# Residue replacements in an antibody Fv against a *Clostridium perfringens* C40 family peptidase

Target peptidase: MGRPYVFGATGPDSFDCSGFTSYVYRNAVGREITRTTYTQINQGRPVSRDQLQPGDLVFTNGVGHVGIYVGGGNMIHAARPGVGVIVGPIYNFSSARRIL

Starting Fv: VH: EVQLQQSGAELVRPGASVKLSCKASGYTFTHYNMHWVKQTPVHGLEWIGAIIPLRGKIVYNQKFKGKATLTADISSTTAYMELRSLTSEDSAVYFCISSFFFGLSEYWGQGTTLTVSS VL: DIVMTQSPSSLAVSAGEKVTLSCKSSQSLLKKDLNQNLLAWYQQKPGLSPTLLIYWASLRSSGVPDRFTGSGSGTDFTLTITSVQAEDLAVYYCKQSLKGNTFGGGTKLEIK

A model of the two together, with the target as the first chain:
Amino acid sequence: MGRPYVFGATGPDSFDCSGFTSYVYRNAVGREITRTTYTQINQGRPVSRDQLQPGDLVFTNGVGHVGIYVGGGNMIHAARPGVGVIVGPIYNFSSARRIL
Amino acid sequence: EVQLQQSGAELVRPGASVKLSCKASGYTFTHYNMHWVKQTPVHGLEWIGAIIPLRGKIVYNQKFKGKATLTADISSTTAYMELRSLTSEDSAVYFCISSFFFGLSEYWGQGTTLTVSS
Amino acid sequence: DIVMTQSPSSLAVSAGEKVTLSCKSSQSLLKKDLNQNLLAWYQQKPGLSPTLLIYWASLRSSGVPDRFTGSGSGTDFTLTITSVQAEDLAVYYCKQSLKGNTFGGGTKLEIK
């Protein structure tokens, strides 16, 4: 398992879901994005499920969860306590945003 | 459609400098890092360095410090690599690569052939 | 510095055969904050630019056929081609991106 999931955490030692996505964008290209799923869901431009590209933010269960699309119907995300950072299939897709 | 269009082949004399260009289109230039790679039959593929256009940060492979200078012009979405004090060892194909998040999204230019000949 | 070693240096196989290419690094390639090994595989056909096949050890880049599979972790990585086709004639390179970037020496694949 990767780094643990901790509510409110932004890395590098632990993450919650939107803390992980903001850590990734900050560290990959220096791009700051907002901190919570409620604000991240409004960043960039909307993307339909059929138009997903690697790097897109993927929201599941409405605004309940966010990950980063990695192709093949999968995302990388800080999943939940006891699991941490994983690559896994997208469940309960709600919306997606393209920052890139 | 993402494209990286590299400048044309160069034939130069030893001791000169050359500036190679890589014009990016089809994506937001500051959302990716631009890498450069050298290819020769003897050494295969060698990473030269990368520029992070959003922050203006440059990282070099130690082997190429002093040989290569990387720059980027955000307004023209063009990355440049200058190679100085050319020798026959600098004859190679050079690629630019636009990359995000360790290959999550990555595009290669067509390559530029540099020949350094007396 | 991370050293990347590929084997074999070359091989020739018949179409339809399974091929396994090895890549070994001198240090673990696991990036702990991502829980991913930063190992990529590239294919370079004669006269062309390299193309990305696999990133993060096992994830297939867009448009890459299912017959290409990346596996391994830590220091030992494998590219498997399950039914080699004539169009797979190429040199295959691995690359680490954990500390700078380093390519392996390549494996030349020929089709008999």
């Amino acid at each position: 398992m990767g780094r643990p999931y901790v509510f409110g955490a932004t890395g590098p030692d632990s993450f919650d879901c939107s803390g992980f996505t903001s850590y990734v964008y900050r560290n990959a290209v220096g791009r700051e994005i907002t901190r919570t799923t409620y604000t991240q869901i409004n960043q960039g431009r909307p993307v339909s499920r059929d138009q997903l590209q690697p790097g897109d933010l993927v929201f599941t269960n409405g605004v309940g969860h966010v990950g980063i699309y990695v192709g093949g119907g999968n995302m990388i995300h800080a999943a939940r306590p006891g699991v941490g950072v994983i690559v896994g299939p997208i469940y309960n897709f709600s919306s997606a945003r393209r920052i890139l | 459609e993402v494209q990286l269009q590299q400048s044309g082949a160069e034939l130069v004399r030893p001791g000169a400098s050359v500036k190679l260009s890589c014009k990016a289109s089809g994506y937001t230039f500051t959302h990716y890092n631009m890498h450069w790679v050298k290819q020769t039959p003897v050494h295969g593929l060698e990473w030269i360095g990368a520029i992070i256009p959003l922050r203006g940060k440059i990282v070099y492979n130690q082997k190429f410090k002093g040989k290569a200078t990387l720059t980027a012009d955000i307004s023209s979405t063009t990355a440049y690599m200058e190679l100085r004090s050319l020798t026959s060892e600098d004859s190679a194909v050079y690629f630019c690569i636009s990359s995000f998040f360790f290959g999550l999204s990555e595009y290669w230019g067509q390559g530029t052939t540099l020949t350094v000949s007396s | 510095d991370i050293v990347m070693t590929q084997s074999p240096s070359s091989l020739a196989v018949s179409a339809g055969e399974k091929v396994t290419l090895s890549c070994k690094s001198s240090q673990s390639l696991l990036k702990k904050d991502l829980n991913q090994n930063l190992l990529a595989w590239y294919q370079q056909k004669p006269g062309l630019s390299p193309t990305l096949l696999i990133y993060w050890a096992s994830l297939r880049s867009s448009g890459v056929p299912d017959r290409f599979t990346g596996s391994g972790s830590g220091t030992d990585f494998t590219l498997t081609i399950t039914s080699v086709q004539a169009e797979d004639l190429a040199v295959y390179y691995c690359k680490q991106s954990l500390k700078g970037n380093t390519f392996g020496g390549g494996t030349k694949l020929e089709i008999k």

The site comprised a target helix (Phe20 to Val29), adjoining loops, and strands bearing Val70, Ile76, Val85 and Val87. The heavy chain covered the helix end and Leu100, while the light chain met Phe20, Tyr23 and the strands. Antibody residues carry H: or L: and are numbered sequentially along each chain; target residues have no prefix. All structures and outcomes were model predictions, so experiments might disagree.

## 1. H:Arg55Lys and L:Asp33Ile

This pair was predicted to be tolerated, leaving the starting design as the incumbent, or best so far. H:Lys55 still lay against Gly30. L:Ile33 gave up a hydrogen bond to Tyr23 but kept contact with Phe15 and Tyr23 and reached Arg3, which may have compensated.

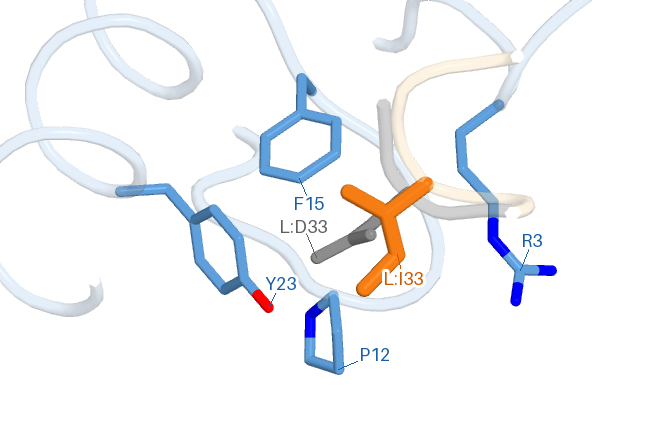
L:Asp33Ile near Arg3, Pro12, Phe15 and Tyr23, with the old side chain gray, the new one orange and target residues blue. These views use one predicted model apiece and draw its polar contacts as dashes; the description keeps to bonds found in a majority of the models.

## 2. H:Phe100Met and H:Phe101Lys

Predicted binding was essentially unchanged, and neither replacement was kept. H:Met100 held Val29 and Leu100 but lost Tyr25 and Ala28, while H:Lys101 held Ala28 but lost Val24. Their long aliphatic segments may have partly substituted for the rings.

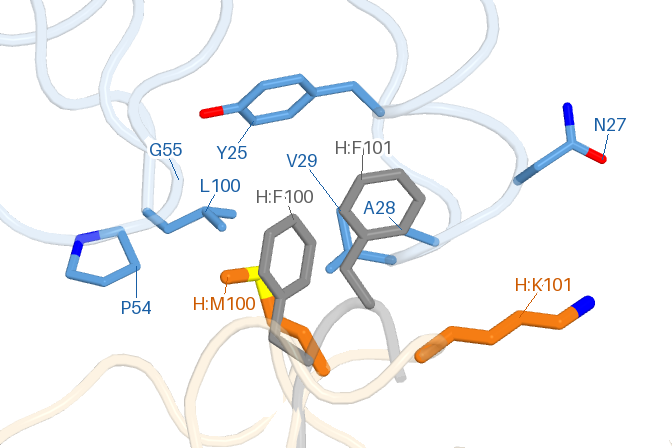
H:Phe100Met and H:Phe101Lys among target residues including Tyr25, Ala28, Val29 and Leu100.

## 3. H:Phe101Thr and L:Leu59Met

The step gave a predicted loss and was discarded. The shorter, more polar H:Thr101 retained Ala28 but not Val24, and L:Met59 exchanged Val70 for Val87. The Fv shifted, losing hydrogen bonds to Arg31 and the Ala28 backbone; either replacement could have contributed.

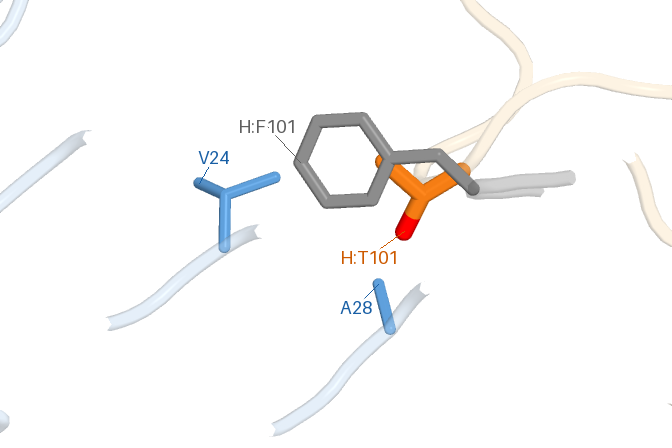
H:Phe101Thr beside Val24 and Ala28.

## 4. H:Pro53His

This replacement was predicted to improve binding, and the variant became the incumbent. Neither residue at this CDR-H2 position touched the target consistently, so contacts did not explain the result. Removing proline's backbone constraint may have let the loop settle differently.

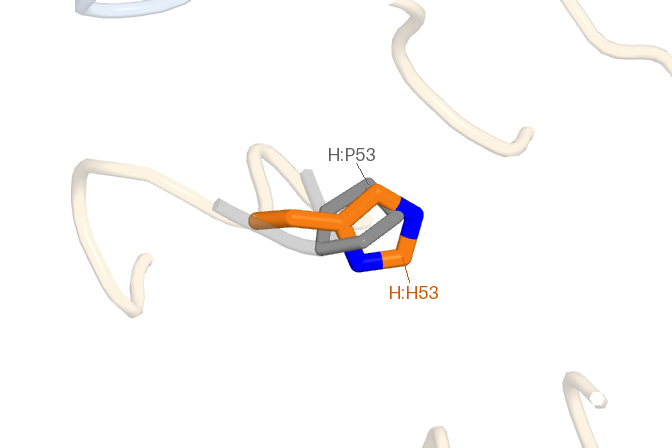
H:Pro53His, with no target residue near enough to draw.

## 5. H:Arg55Lys

The exchange was predicted to be neutral and was not adopted. In the incumbent, H:Arg55 hydrogen-bonded to the Arg26 backbone and rested on Asn27. Lysine bonded to the Asn27 backbone instead and added Gly30, apparently an even trade between two flexible cations.

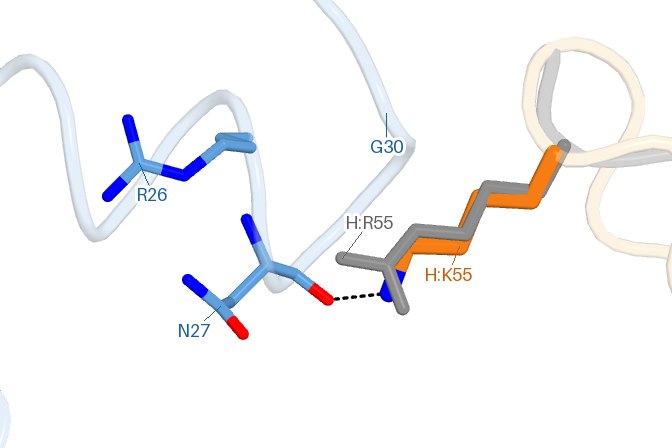
H:Arg55Lys with Arg26, Asn27 and Gly30.

## 6. H:Phe101Ser

Serine was expected to reduce affinity, so the incumbent stood. The phenylalanine had packed against Val24 and Ala28, which serine only grazed, and L:Asn35 lost its hydrogen bond to the Val85 backbone. A small polar residue probably covered this hydrophobic helix face poorly.

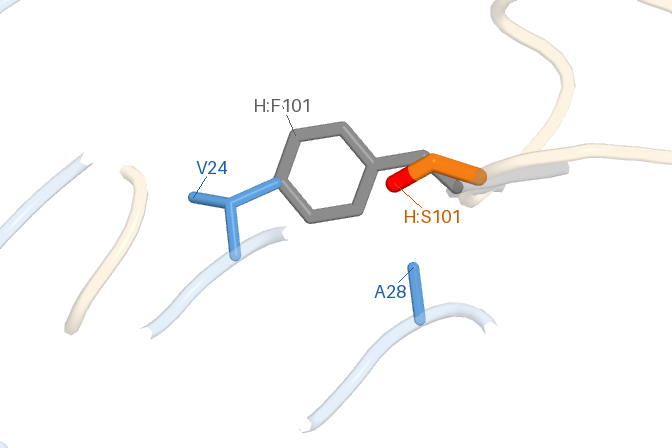
H:Phe101Ser beside Val24 and Ala28.

## 7. H:Phe100Tyr and H:Leu104Gly

Together these were predicted to be tolerated, but were not retained. H:Tyr100 left Tyr25, Ala28, Val29 and Leu100 and merely brushed Pro54; H:Gly104 lost Pro54 and Val70. As the pose moved, H:Phe101 picked up Tyr25 and Val29, possibly offsetting the lost packing.

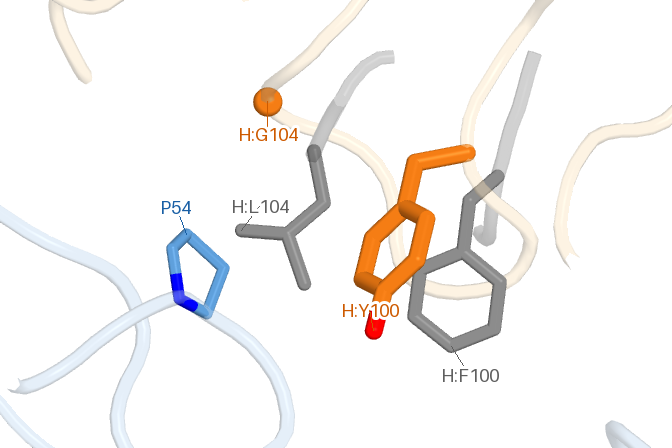
H:Phe100Tyr and H:Leu104Gly near Pro54, with the old binder superposed on the new pose.

## 8. H:Phe101Tyr and L:Ser62Gly

A large predicted loss ruled this pair out. H:Tyr101 kept Ala28 but exchanged Val24 for Val29, and L:Gly62 lost a marginal contact with Pro54. Heavy-chain hydrogen bonds to the Ala28 and Ile99 backbones also disappeared. A hydroxyl on a nonpolar surface or glycine's flexibility could have been responsible.

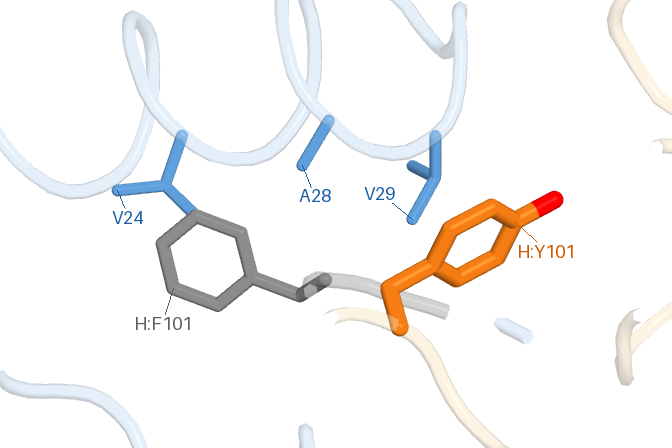
H:Phe101Tyr with Val24, Ala28 and Val29.

## 9. H:Thr28Val

Little changed in predicted binding, and the incumbent remained. Threonine had only skimmed Leu100, and the similarly sized valine made no consistent contact, suggesting that this CDR-H1 position was peripheral.

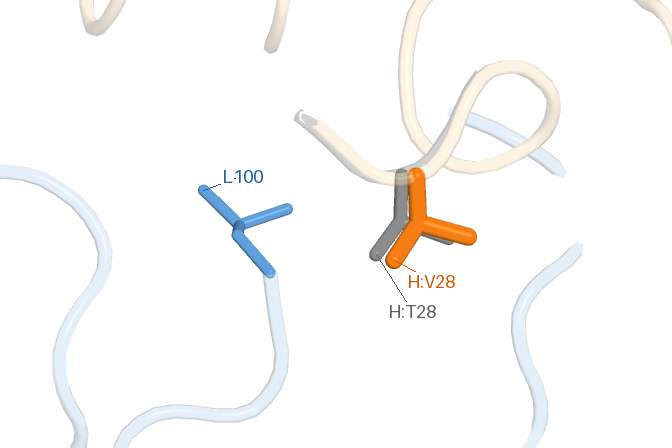
H:Thr28Val near Leu100.

## 10. H:Ile52Tyr and H:Phe100Asn

The combination was predicted to be advantageous and was carried forward. H:Tyr52 lost isoleucine's contact with Val29, while H:Asn100 vacated Tyr25, Ala28, Val29 and Leu100, scarcely reaching Pro54. In the altered pose, H:Phe101 gained Val29 and Leu100, and H:Leu54 also met Leu100. This repacking may explain the gain, although neither replacement was tested alone.

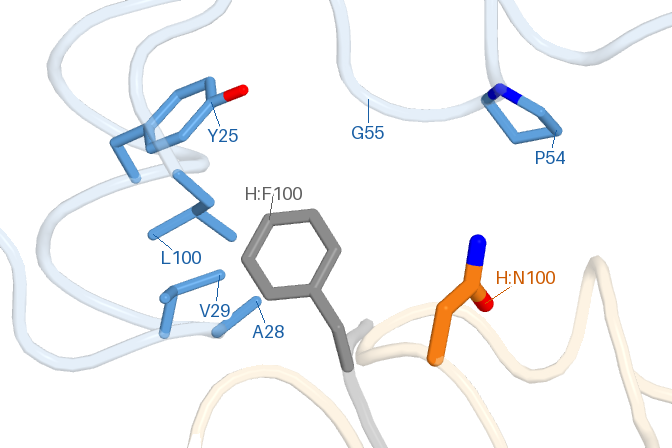
H:Phe100Asn with Tyr25, Ala28, Val29, Pro54, Gly55 and Leu100.

## 11. L:Gln36Phe

Phenylalanine was predicted to be severely damaging and was rejected. The CDR-L1 glutamine had rested against Val87. The variant could not be placed reliably on the target, so its contacts and the cause of the loss remained uncertain.

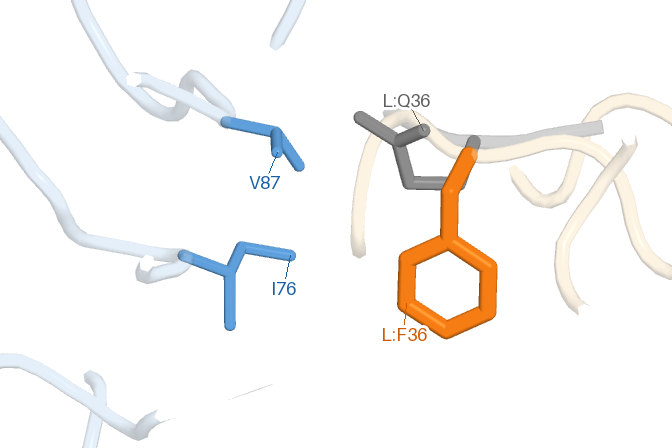
L:Gln36Phe with Ile76 and Val87.

## 12. H:Arg55Thr and L:Asn35Val

This step was expected to reduce affinity sharply, and the incumbent stood. H:Thr55 lost arginine's hydrogen bond to the Asn27 backbone and most of its contact with Val29. L:Val35 touched Gly2 and Val85, but its nonpolar side chain could not bond to the Val85 backbone as asparagine had. Losing both polar links plausibly contributed.

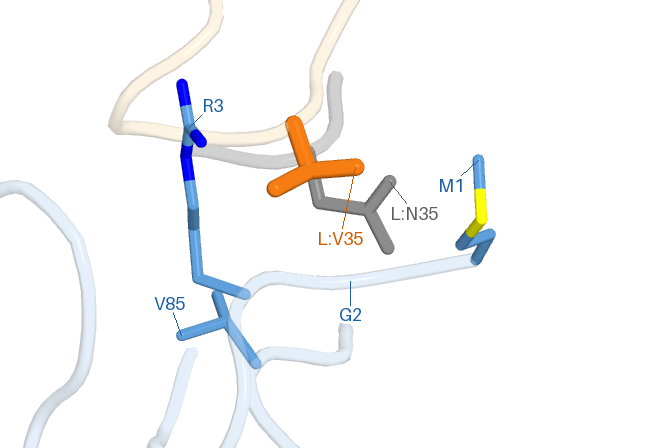
L:Asn35Val with Met1, Gly2, Arg3 and Val85.

## 13. H:Arg55Lys and L:Ser58Tyr

A predicted gain made this variant the incumbent. H:Lys55 preserved the Asn27 backbone bond and Val29 contact while adding Ala28. L:Tyr58 just reached Val87, whereas serine had no consistent partner. Lysine alone had been neutral in step 5, so the tyrosine or the changed background may have mattered.

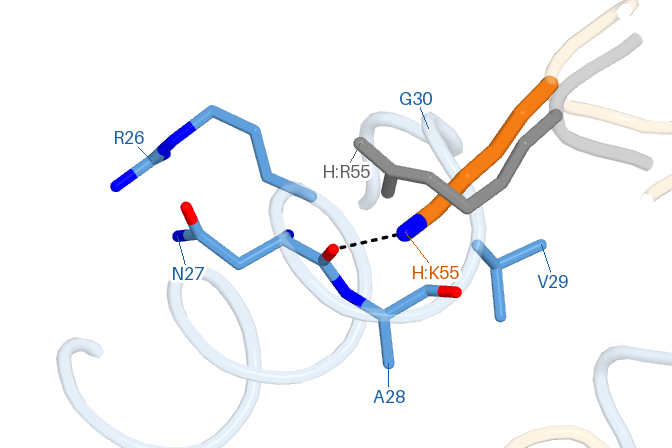
H:Arg55Lys beside the target segment from Arg26 to Gly30.

## 14. L:Asn35Met

Methionine was predicted to impair binding and was dropped. It kept the Gly2 contact but lost the hydrogen bond to the Val85 backbone. Consistent with step 12, the position appeared to suit a polar amide better than a hydrophobic group.

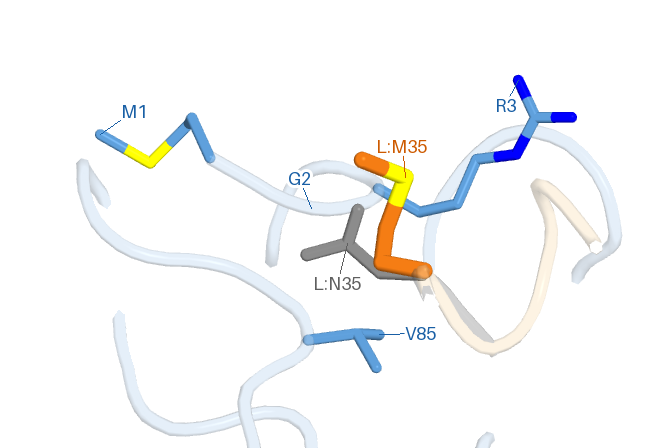
L:Asn35Met with Met1, Gly2, Arg3 and Val85.

## 15. H:Phe101Ile and H:Phe102His

This CDR-H3 pair was expected to enhance affinity and was adopted. H:Ile101 retained Tyr25, Ala28 and Leu100, trading Val29 and Gly55 for Val24. H:His102 left Val24, Gly55 and Ile68 and only grazed Ala28. Although some contacts were lost elsewhere, H:His31 gained hydrogen bonds to Arg31 and the Ile99 backbone. The less bulky loop may have let the heavy chain seat better.

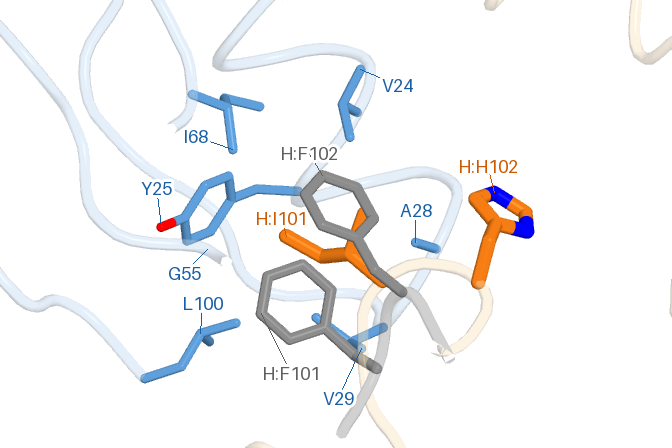
H:Phe101Ile and H:Phe102His with Val24, Tyr25, Ala28, Val29, Gly55, Ile68 and Leu100.

## 16. H:Ile101Val and L:Tyr55His

The result was a predicted loss, and neither was kept. H:Val101 retained Ala28 and Leu100 and gained Val29, but lost Val24 and Tyr25, while H:His31 lost its new hydrogen bonds. Framework residue L:His55 preserved the bond to the Val70 backbone. The contacts pointed toward valine's shorter reach, without isolating it.

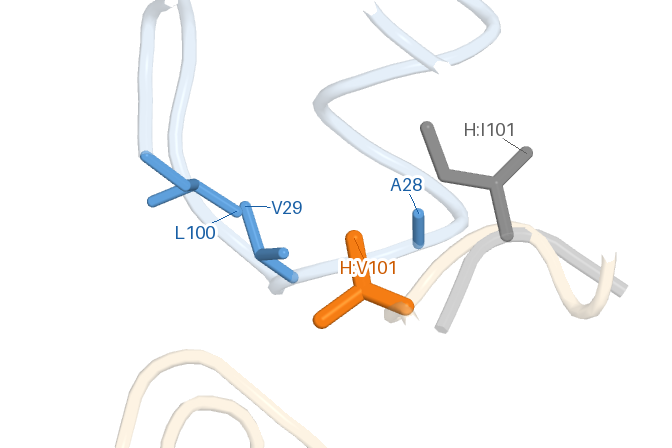
H:Ile101Val near Ala28, Val29 and Leu100, with the old binder superposed on the new pose.

## Final design and target preferences

The best design came from step 15 and showed a large predicted gain over the start, with a confidently modelled interface. It carried H:Ile52Tyr, H:Pro53His, H:Arg55Lys, H:Phe100Asn, H:Phe101Ile, H:Phe102His and L:Ser58Tyr.

Final Fv: VH: EVQLQQSGAELVRPGASVKLSCKASGYTFTHYNMHWVKQTPVHGLEWIGAIYHLKGKIVYNQKFKGKATLTADISSTTAYMELRSLTSEDSAVYFCISSNIHGLSEYWGQGTTLTVSS VL: DIVMTQSPSSLAVSAGEKVTLSCKSSQSLLKKDLNQNLLAWYQQKPGLSPTLLIYWAYLRSSGVPDRFTGSGSGTDFTLTITSVQAEDLAVYYCKQSLKGNTFGGGTKLEIK

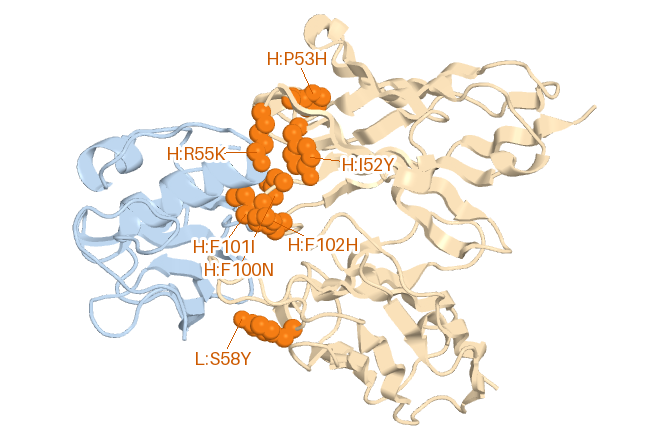
The final complex, with the target pale blue, the Fv pale orange and side chains that differ from the start as orange spheres.

The predictions favored a substantial nonpolar side chain at H:101, such as isoleucine or phenylalanine, against the helix face around Val24 and Ala28. Lysine was tolerated in one pair, whereas serine was disfavored, as were pairs containing threonine, valine or tyrosine. Neither H:100 nor H:102 required phenylalanine.

Around this center, the favored design used H:His31, H:Asn33, a long cation at H:55 and L:Tyr55 to hydrogen-bond to the target backbone. Hydrophobic L:Leu34, L:Trp56 and L:Leu59 covered Phe20, Val70 and Ile76. The predictions also favored keeping the amides L:Asn35 and L:Gln36 and avoiding hydrophobic replacements there, although the bond from L:Asn35 to Val85 was not evident in the final model.